Binder design notes: an antibody Fv against Mth938-like domain-containing protein

Target, Mth938-like domain-containing protein (possibly one domain of it): MIDSYSFGRIVIDGKTYTSDVIIYPDNVNDCWWRKSGHLLQNEDLTDVIQYNPEVLIVGTGDNGLMKVPNDTKQFLESKGIELISEETRKACDIYNKLKGRRKVVAAFHLTC
Starting antibody Fv, heavy chain variable domain (HC) then light chain variable domain (LC): VH: QVQLQQSDAELVKPGASVKISCKASGYTFTQQPIHWAKQKPEQGLEWIGYIKPKDGDTKYNEKFKGKATLTADKSSSTAYMQLNSLTSEDSAVYFCKRGLLAHWGQGTTLTVSS VL: DIQMTQSPASLSVSVGETVTITCRASENIEDLLAWYQQKQGKSPQLLVYAADYLKDGVPSRFSGSGSGTQYSLKINSLQSEDFGSYYCQHSVRYPYTFGGGTRLEIK

The two are predicted to dock like this:
């Protein structure tokens, strides 16, 4: 359950995180790092692909500046993973609506 | 590109059975449930149920229990819906659909005629 | 089963007008509501999911709103390609029932 989000700060199940996160059903990876800070590439999602969720929710930052390129979208589509990409505030909302109903993983950029 | 290709239109007599297919391509078939819906001419849509191809798990609208049987063949990436004991009430277009973001098959028209 | 009451059943309007279609659920559906467009002879196409999230590629003249038991689809500045049928569907619990539909016709 995402309790709150603001620029650079997210509270998940009562715990505060200040770095980019990947949220799995059973745990949170609070050490998520990308090769390019504003570009989500296939190599940034290796552990997500191995987990094999039904839905990946990508939060593209408070201002939506992280880009999801077409080759990343096509790769996820070929794996049958439905991609929802929104500004992180909106991505938090849809995550809370879908968790527990679908096998969902969330990958959130918390700042710009 | 995700595609759901359904089998051709069917014309059948009352009392018969029919098996409608939904072949998936462009993605890993076992990753998403396949839902089925019925649409009678000039009428709305009805949800029939779903199947999870990975393990065969199904849920049915109570209205369609005993009428519809949902199966999936992982080796051919194809979902099936069998309709039994057909009557004129079963004449409709039937759709398969994948996922939350809604990739639909093209529909299969079933006509039950004496 | 959750009853989905959709209104109006049909509507004749001119290009350029603004249209609102409503969907009432018999109980709270927690914003888990989709809107579909279906043109004659075609499969339904998703417009809106989770009450107010526009599917990628859907024109911004479409918008969804509502909460609880009351939901709406709004089409601003109607275009000729928007004529057809519209359906809501909830996904809060089985069975995932549809609204009865709204046929949108050229006046």
């Amino acid at each position: 359950m995402i309790d709150s989000y603001s620029f650079g700060r997210i509270v998940i199940d009562g715990k505060t995180y200040t770095s980019d996160v990947i949220i799995y059903p059973d745990n949170v990876n609070d050490c998520w790092w990308r090769k390019s800070g504003h570009l989500l590439q296939n190599e940034d999602l290796t552990d997500v692909i191995q987990y094999n969720p039904e839905v990946l929710i990508v939060g593209t930052g408070d201002n939506g500046l992280m880009k999801v390129p077409n080759d990343t979208k096509q790769f996820l589509e070929s794996k049958g993973i439905e991609l929802i990409s929104e500004e992180t505030r909106k991505a938090c909302d849809i995550y809370n609506k879908l968790k527990g109903r679908r096998k969902v993983v969330a990958a959130f950029h918390l700042t710009c | 590109q995700v595609q759901l290709q359904q089998s051709d239109a069917e014309l059948v007599k009352p009392g018969a059975s029919v098996k409608i297919s939904c072949k998936a391509s462009g993605y890993t078939f076992t990753q998403q449930p396949i839902h089925w819906a019925k649409q009678k001419p000039e009428q709305g849509l009805e949800w029939i149920g779903y199947i999870k191809p990975k393990d065969g798990d199904t849920k049915y609208n109570e209205k369609f229990k005993g009428k519809a049987t949902l199966t999936a063949d992982k080796s051919s990436s194809t979902a099936y819906m069998q309709l039994n004991s057909l009557t004129s009430e079963d004449s409709a277009v039937y759709f398969c659909k994948r996922g939350l973001l809604a990739h639909w098959g093209q529909g299969t028209t079933l006509t039950v005629s004496s | 089963d959750i009853q989905m009451t959709q209104s109006p059943a049909s509507l004749s309007v001119s290009v350029g007008e603004t249209v609102t279609i409503t969907c009432r659920a018999s109980e709270n559906i927690e914003d888990l509501l989709a809107w579909y467009q279906q043109k004659q002879g075609k499969s339904p196409q998703l417009l809106v999911y989770a009450a107010d999230y526009l599917k990628d590629g859907v024109p911004s003249r479409f918008s969804g709103s509502g909460s609880g038991t009351q939901y709406s689809l709004k089409i601003n500045s109607l275009q000729s390609e928007d004529f057809g049928s519209y359906y809501c569907q909830h996904s809060v619990r089985y069975p995932y029932t549809f609204g009865g539909g709204t046929r949108l016709e050229i006046k």

Residues were numbered sequentially along each chain as shown. Every structure described here was modelled, and every verdict on binding was a prediction drawn from the modelled interface; nothing was measured.

The target site combined a helical face (Lys73, Glu77, Ser78, Lys90, Asp93, Ile94, Lys97, Leu98), a strand (Glu82 to Ile84, and Glu86), and loops at Asn52 to Glu54, Gly80 to Ile81 and Arg101 to Lys103. It offered greasy patches ringed by charge, much of it positive. In the starting model, HC covered the Asn52 loop, Gly80 and Glu82, while LC covered the helix around Lys90 to Lys97 and reached Arg101. Each round below altered the template, meaning the best design up to that point.

The first round combined HC Tyr27→Glu in CDR-H1, LC Tyr49→Lys in the framework and LC Tyr53→Phe in CDR-L2. With these in place, binding to the target was predicted to be far weaker than for the template, which was kept. HC Tyr27 had packed against target Gly80, LC Tyr49 against Ile84 and Ile94, and LC Tyr53 against Glu86 and Ile94, with hydrogen bonds to Asp93 and the Lys90 backbone. The variant gave no reliable binding pose. Placing a charged lysine at a greasy contact was a plausible problem, but the round could not separate the three changes.

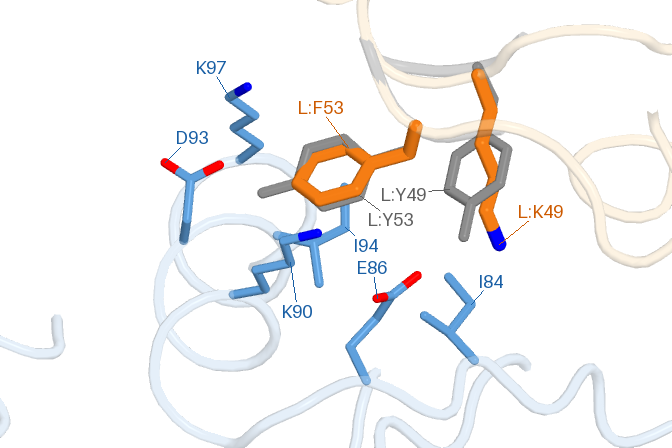
LC Tyr53→Phe and LC Tyr49→Lys laid onto the earlier pose, with old side chains in gray, new ones in orange, and target residues including Ile84, Asp93 and Ile94 in blue. These views use one predicted model apiece and draw its polar contacts as dashes; the text goes by what most predictions agree on, which may be fewer bonds.

The second round tested HC Leu100→Tyr in CDR-H3. Here's the takeaway for HC Leu100→Tyr: predicted binding improved, and the variant became the template. Leu100 had packed on target Leu98 while its backbone hydrogen-bonded to Glu82. Tyr100 kept both contacts and added packing on Ile84 and Arg102. The larger aromatic side chain probably helped by covering more of this mixed greasy and charged patch. Small contact changes also appeared elsewhere, including the loss of LC Tyr53's hydrogen bond to the Lys90 backbone.

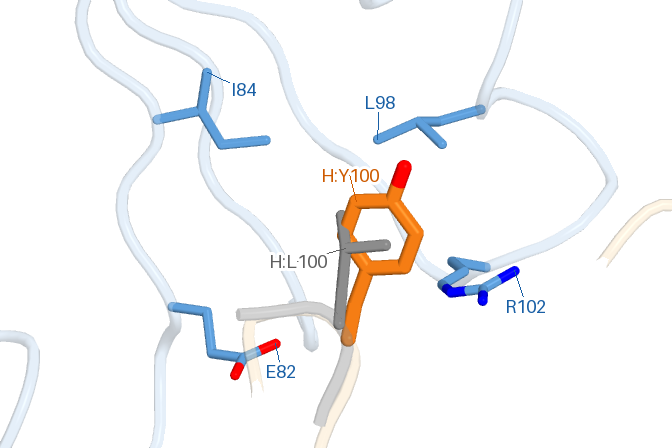
HC Leu100→Tyr beside target residues Glu82, Ile84, Leu98 and Arg102.

Round three changed HC Gly26→Asn in the CDR-H1 region with HC Leu101→Val and HC Ala102→Lys in CDR-H3. Together these substitutions were predicted to reduce affinity for the target severely, so the template stood. Leu101 had packed on Glu82 and Ile84 and made a backbone hydrogen bond to Glu82; Gly26 and Ala102 had only marginal contact with the target. The model could not settle the variant into a dependable pose, so its contacts could not show which change did the damage.

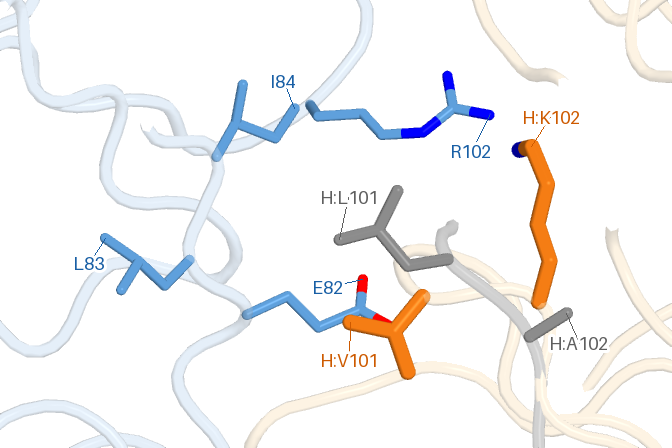
HC Leu101→Val and HC Ala102→Lys laid onto the earlier pose, near target residues Glu82, Leu83, Ile84 and Arg102.

Round four tried LC Val92→Glu in CDR-L3. Entry for the LC Val92→Glu variant of this binder. Verdict: equivalent binder, by prediction. The template did not change. Val92 had made a backbone hydrogen bond to target Arg101. Glu92 preserved it and added a salt bridge to the same arginine, but LC Glu30 lost its own salt bridge there. One acidic partner had in effect replaced another, which may be why the new charge pair brought no net gain.

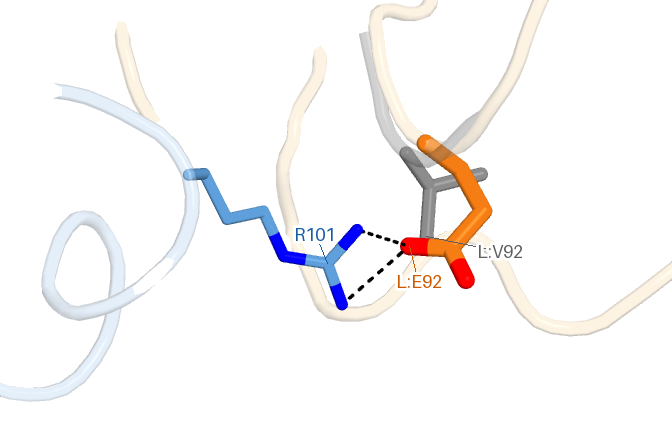
LC Val92→Glu beside target residue Arg101.

Round five replaced a framework aromatic, LC Tyr49→Met. Carrying LC Tyr49→Met, the binder was predicted to form an interaction with the target far weaker than that of the template, which was retained. Tyr49 had packed on both Ile84 and Ile94, bridging strand and helix. Met49 kept Ile84 but lost Ile94. Since methionine is also greasy, hydrophobicity alone did not seem to be enough; the aromatic ring was probably important.

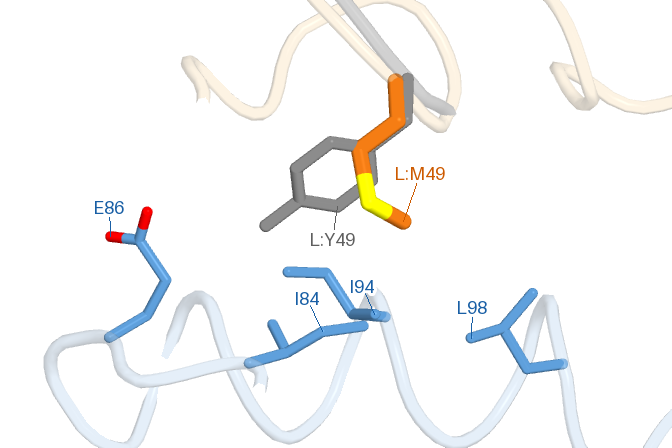
LC Tyr49→Met beside target residues Ile84, Glu86, Ile94 and Leu98.

Round six joined HC Thr28→His in CDR-H1 to LC Tyr49→Leu and LC Ala50→Trp, the last in CDR-L2. With all three in place, binding to the target was expected to be far weaker than for the template, which again stayed. Thr28 had paired backbone to backbone with target Ser78, Tyr49 had packed on Ile84 and Ile94, and Ala50 had merely approached Lys97. No trustworthy arrangement emerged for the variant. Loss of the Tyr49 ring was a reasonable suspect after the methionine result, but the other two changes could not be cleared.

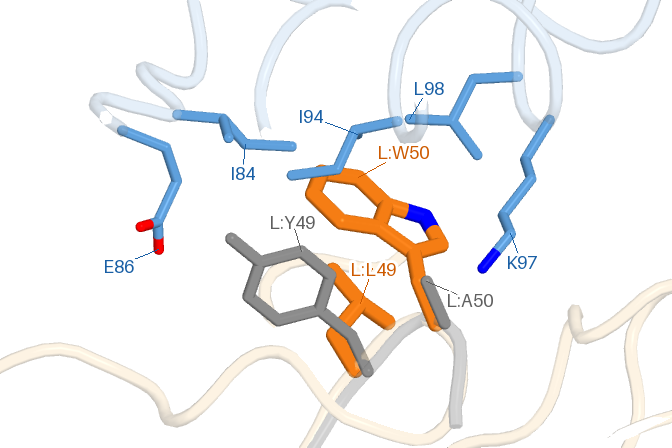
LC Ala50→Trp and LC Tyr49→Leu laid onto the earlier pose, near target residues Ile84, Ile94, Lys97 and Leu98.

Round seven returned to CDR-H3 with HC Tyr100→Ile. Here's the takeaway for HC Tyr100→Ile: predicted binding deteriorated, and Tyr100 remained in the template. Ile100 kept the backbone hydrogen bond to Glu82 and the packing on Leu98, but gave up contact with Ile84 and Arg102. As with the original leucine, a greasy side chain without a ring seemed to cover too little of the patch. HC Gln31 and Gln32 also lost packing on Asn52 and Glu54.

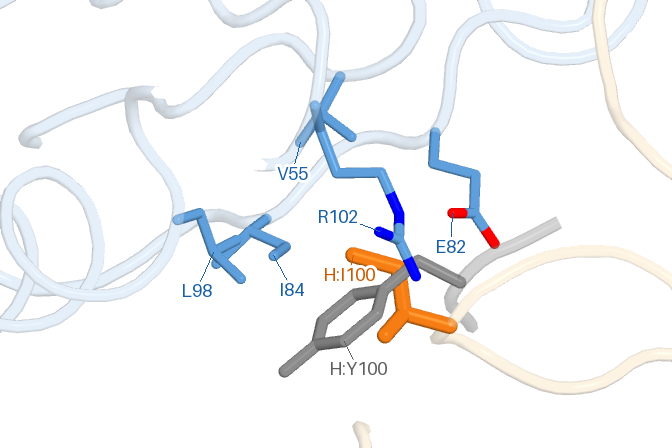
HC Tyr100→Ile beside target residues Val55, Glu82, Ile84, Leu98 and Arg102.

Round eight combined HC Tyr100→Ala, LC Asp31→Asn in CDR-L1 and LC Ser91→Gly in CDR-L3. The combined substitutions were predicted to reduce affinity for the target by a large margin; the template was unchanged. Tyr100 had spanned Ile84, Leu98 and Arg102, Asp31 had held Lys97 through a salt bridge and packing, and Ser91 had sat loosely near Arg101 and Arg102. The variant's placement was too uncertain to compare contacts. Shrinking Tyr100 and neutralizing Asp31 both removed plausible sources of binding, but their shares could not be told apart.

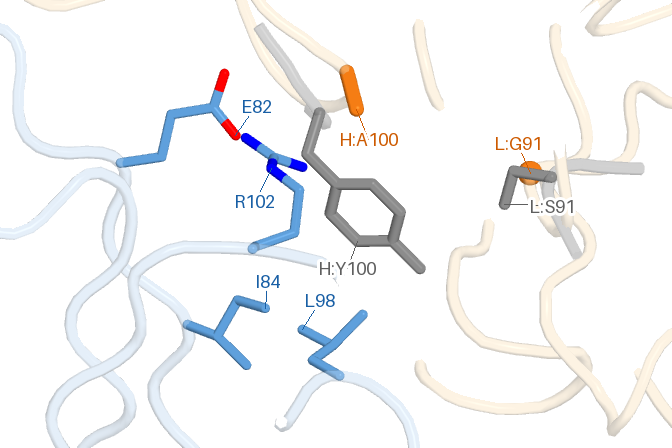
HC Tyr100→Ala and LC Ser91→Gly beside target residues Glu82, Ile84, Leu98 and Arg102.

Round nine took LC Tyr53→Phe alone. Entry for the LC Tyr53→Phe variant of this binder. Verdict: equivalent binder, as modelled, and the template was kept. Tyr53 had packed on Lys90 and Ile94 and hydrogen-bonded to Asp93. Phe53 lost that bond but packed on Glu86, Lys90, Asp93 and Ile94. The retained ring probably compensated for the missing hydroxyl. This also made the same substitution an unlikely main cause of the first round's result.

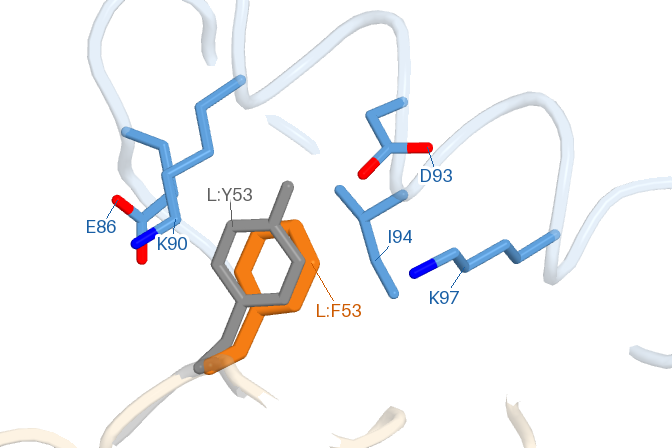
LC Tyr53→Phe beside target residues Glu86, Lys90, Asp93, Ile94 and Lys97.

Round ten put an aliphatic side chain at the same position, LC Tyr53→Ile. Carrying LC Tyr53→Ile, the binder was predicted to form an interaction with the target far weaker than that of the template, which did not change. Ile53 still packed on Lys90 and Ile94 but, like Phe53, lacked the hydrogen bond to Asp93. Since phenylalanine was tolerated, the missing ring was the likelier problem. Contacts also thinned elsewhere: HC Tyr100 lost Arg102, and HC Leu101 lost Ile84.

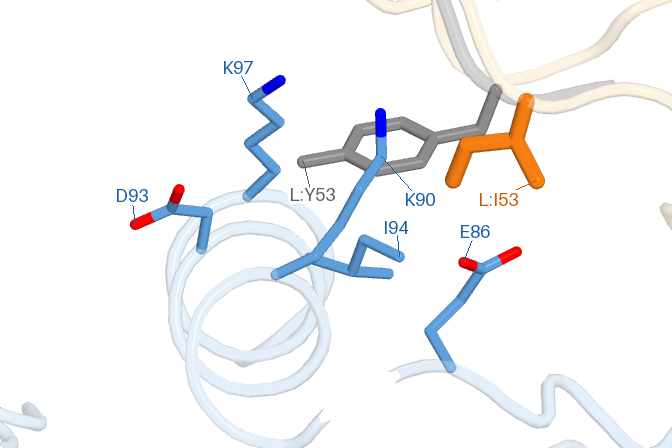
LC Tyr53→Ile beside target residues Glu86, Lys90, Asp93, Ile94 and Lys97.

Round eleven combined LC Asp52→Ala and LC Leu54→Gly in CDR-L2 with LC Val92→Tyr in CDR-L3. With these three in place, binding to the target was predicted to be stronger than for the template, and the triple variant replaced it. Asp52 and Leu54 had contributed little or no contact, and their replacements did no more. Tyr92 kept the backbone hydrogen bond to Arg101, while LC Glu30 lost its salt bridge to that residue. The listed contacts did not explain the gain, nor could it be assigned to one change.

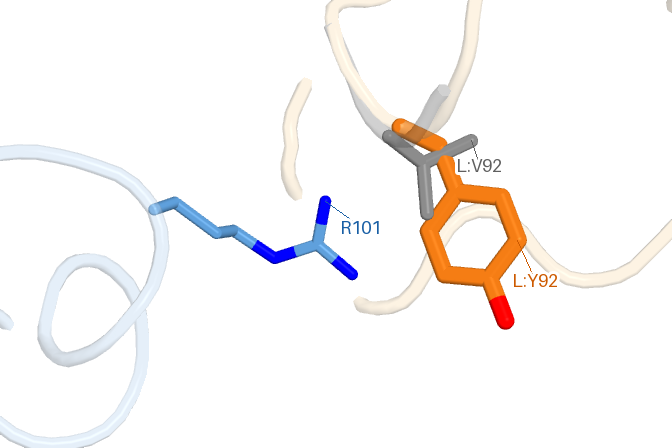
LC Val92→Tyr beside target residue Arg101.

Round twelve tested LC Tyr92→Arg. Here's the takeaway for LC Tyr92→Arg: predicted binding deteriorated, so Tyr92 stayed. Arg92 retained the backbone hydrogen bond to target Arg101 but brought a second positive charge close to it. Repulsion between the two was the likely cost, even though LC Glu30 regained its salt bridge with Arg101.

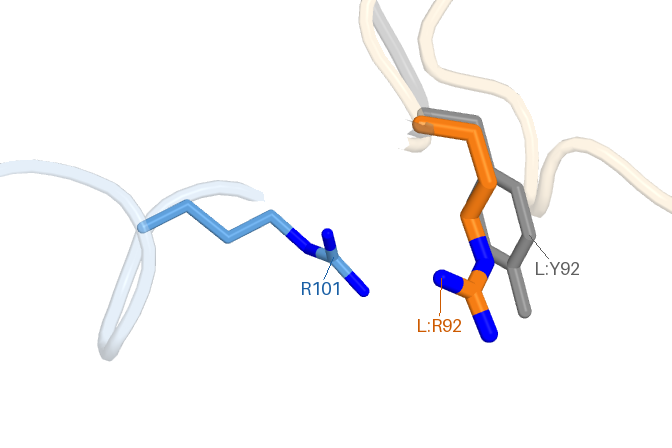
LC Tyr92→Arg beside target residue Arg101.

Round thirteen tested HC Gln32→Lys in CDR-H1. The HC Gln32→Lys substitution was predicted to reduce affinity for the target drastically, and the template was retained. The Gln32 side chain had hydrogen-bonded to the backbone of Glu54 and Gly80 and packed on Glu82. With lysine, no pose could be trusted. The nearby acidic residues might have been expected to welcome a positive charge, so the result hinted that a neutral, polar glutamine suited this crowded spot better.

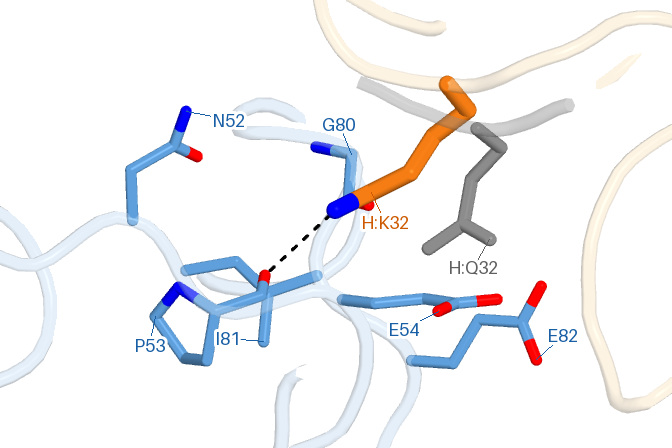
HC Gln32→Lys beside target residues Asn52, Pro53, Glu54, Gly80, Ile81 and Glu82.

Round fourteen tried LC Ser91→Asp in CDR-L3. Entry for the LC Ser91→Asp variant of this binder. Verdict: improved binder, by prediction, and it became the template. Ser91 had only brushed Arg101 and Arg102. Asp91 formed a salt bridge with Arg102, and that new pairing of opposite charges probably accounted for the gain.

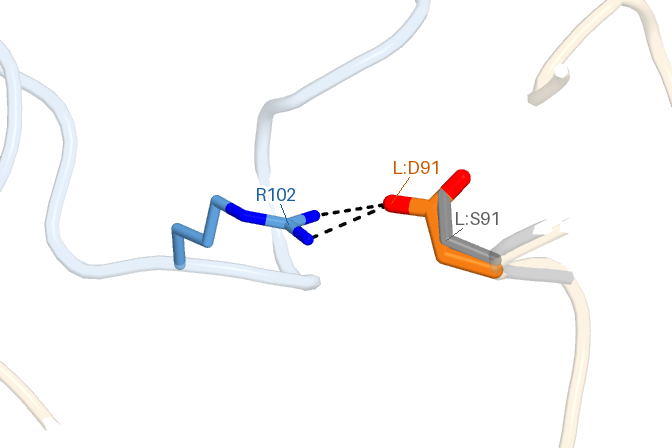
LC Ser91→Asp beside target residue Arg102.

Round fifteen tested LC Asp31→Tyr in CDR-L1. Carrying LC Asp31→Tyr, the binder was predicted to form an interaction with the target weaker than that of the template, which kept Asp31. The aspartate had both packed on Lys97 and formed a salt bridge with it. Tyr31 preserved the packing but not the charge pair, whose loss was the likely reason for the decline.

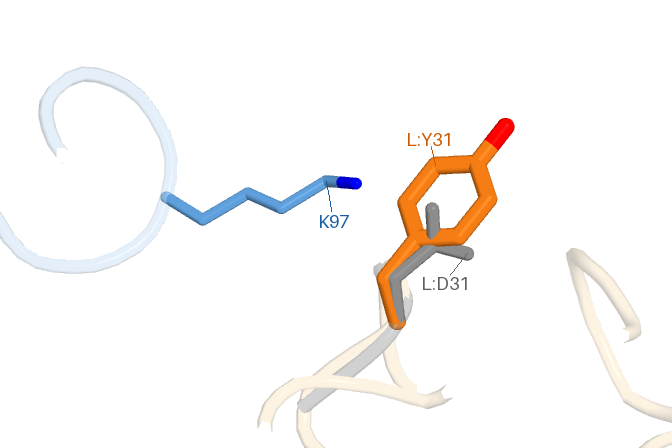
LC Asp31→Tyr beside target residue Lys97.

Round sixteen combined HC Gln31→Leu in CDR-H1 with LC Asp91→Ser and LC Tyr92→Glu in CDR-L3. With all three in place, binding to the target was predicted to be weaker than for the template, which was not replaced. Leu31 packed broadly across Asn52 to Glu54, Gly80 and Ile81 but lost Gln31's hydrogen bonds to Asn52 and to the Asn52 and Pro53 backbone. Ser91 lost the salt bridge to Arg102, while Glu92 gained one to Arg101. Losing Asp91 probably contributed, given the preceding gain at that position; the other two effects remained unresolved.

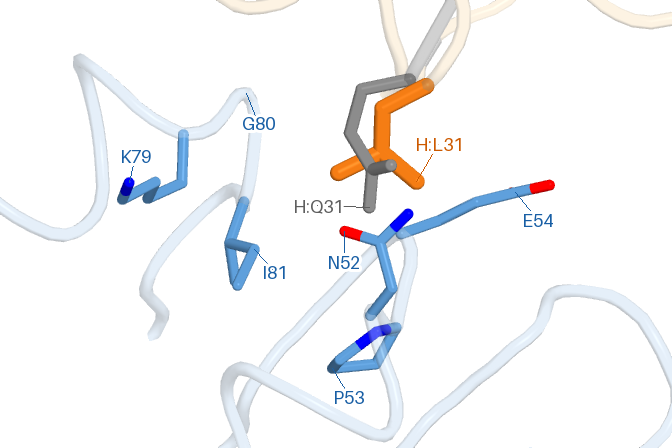
HC Gln31→Leu beside target residues Asn52, Pro53, Glu54, Lys79, Gly80 and Ile81.

The overall best was the design from round fourteen, carrying HC Leu100→Tyr and LC Ser91→Asp, Asp52→Ala, Leu54→Gly and Val92→Tyr. It was predicted to bind far better than the starting antibody.

Final antibody Fv, HC then LC: VH: QVQLQQSDAELVKPGASVKISCKASGYTFTQQPIHWAKQKPEQGLEWIGYIKPKDGDTKYNEKFKGKATLTADKSSSTAYMQLNSLTSEDSAVYFCKRGYLAHWGQGTTLTVSS VL: DIQMTQSPASLSVSVGETVTITCRASENIEDLLAWYQQKQGKSPQLLVYAAAYGKDGVPSRFSGSGSGTQYSLKINSLQSEDFGSYYCQHDYRYPYTFGGGTRLEIK

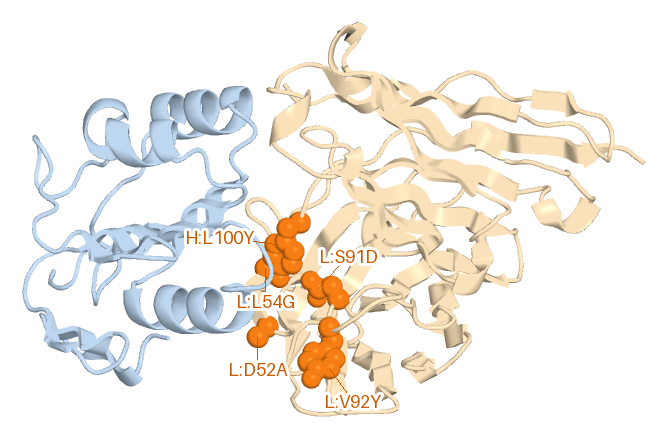
The whole final complex, with the target in pale blue, the binder in pale orange, and side chains that differ from the start as orange spheres.

The predictions favored a binder that placed aromatic rings over the target's greasy patches and acids beside its basic residues. At HC 100, tyrosine was preferred to leucine or isoleucine for covering Ile84, Leu98 and Arg102. LC 49 appeared to need its tyrosine against Ile84 and Ile94, and LC 53 needed an aromatic, with tyrosine and phenylalanine nearly interchangeable.

Acids were favored at LC 31, facing Lys97, and at LC 91, facing Arg102. Near Arg101, LC 92 did better as tyrosine than as arginine; glutamate there merely matched the original valine, and its comparison with tyrosine was clouded by accompanying changes. A new salt bridge was therefore no guarantee of a gain, especially where an acid already served the same arginine.

In CDR-H1, HC Gln32 was best left neutral and polar. HC Gln31 made a similar set of hydrogen bonds, but its replacement was tested only in company, so its importance was less certain. The same caution applied to HC Thr28 and Leu101, and to the LC 52 and 54 changes carried into the final design. The clearest things to avoid were extra positive charge beside Arg101, lysine at HC 32, and aliphatic replacements for the aromatics at HC 100, LC 49 and LC 53.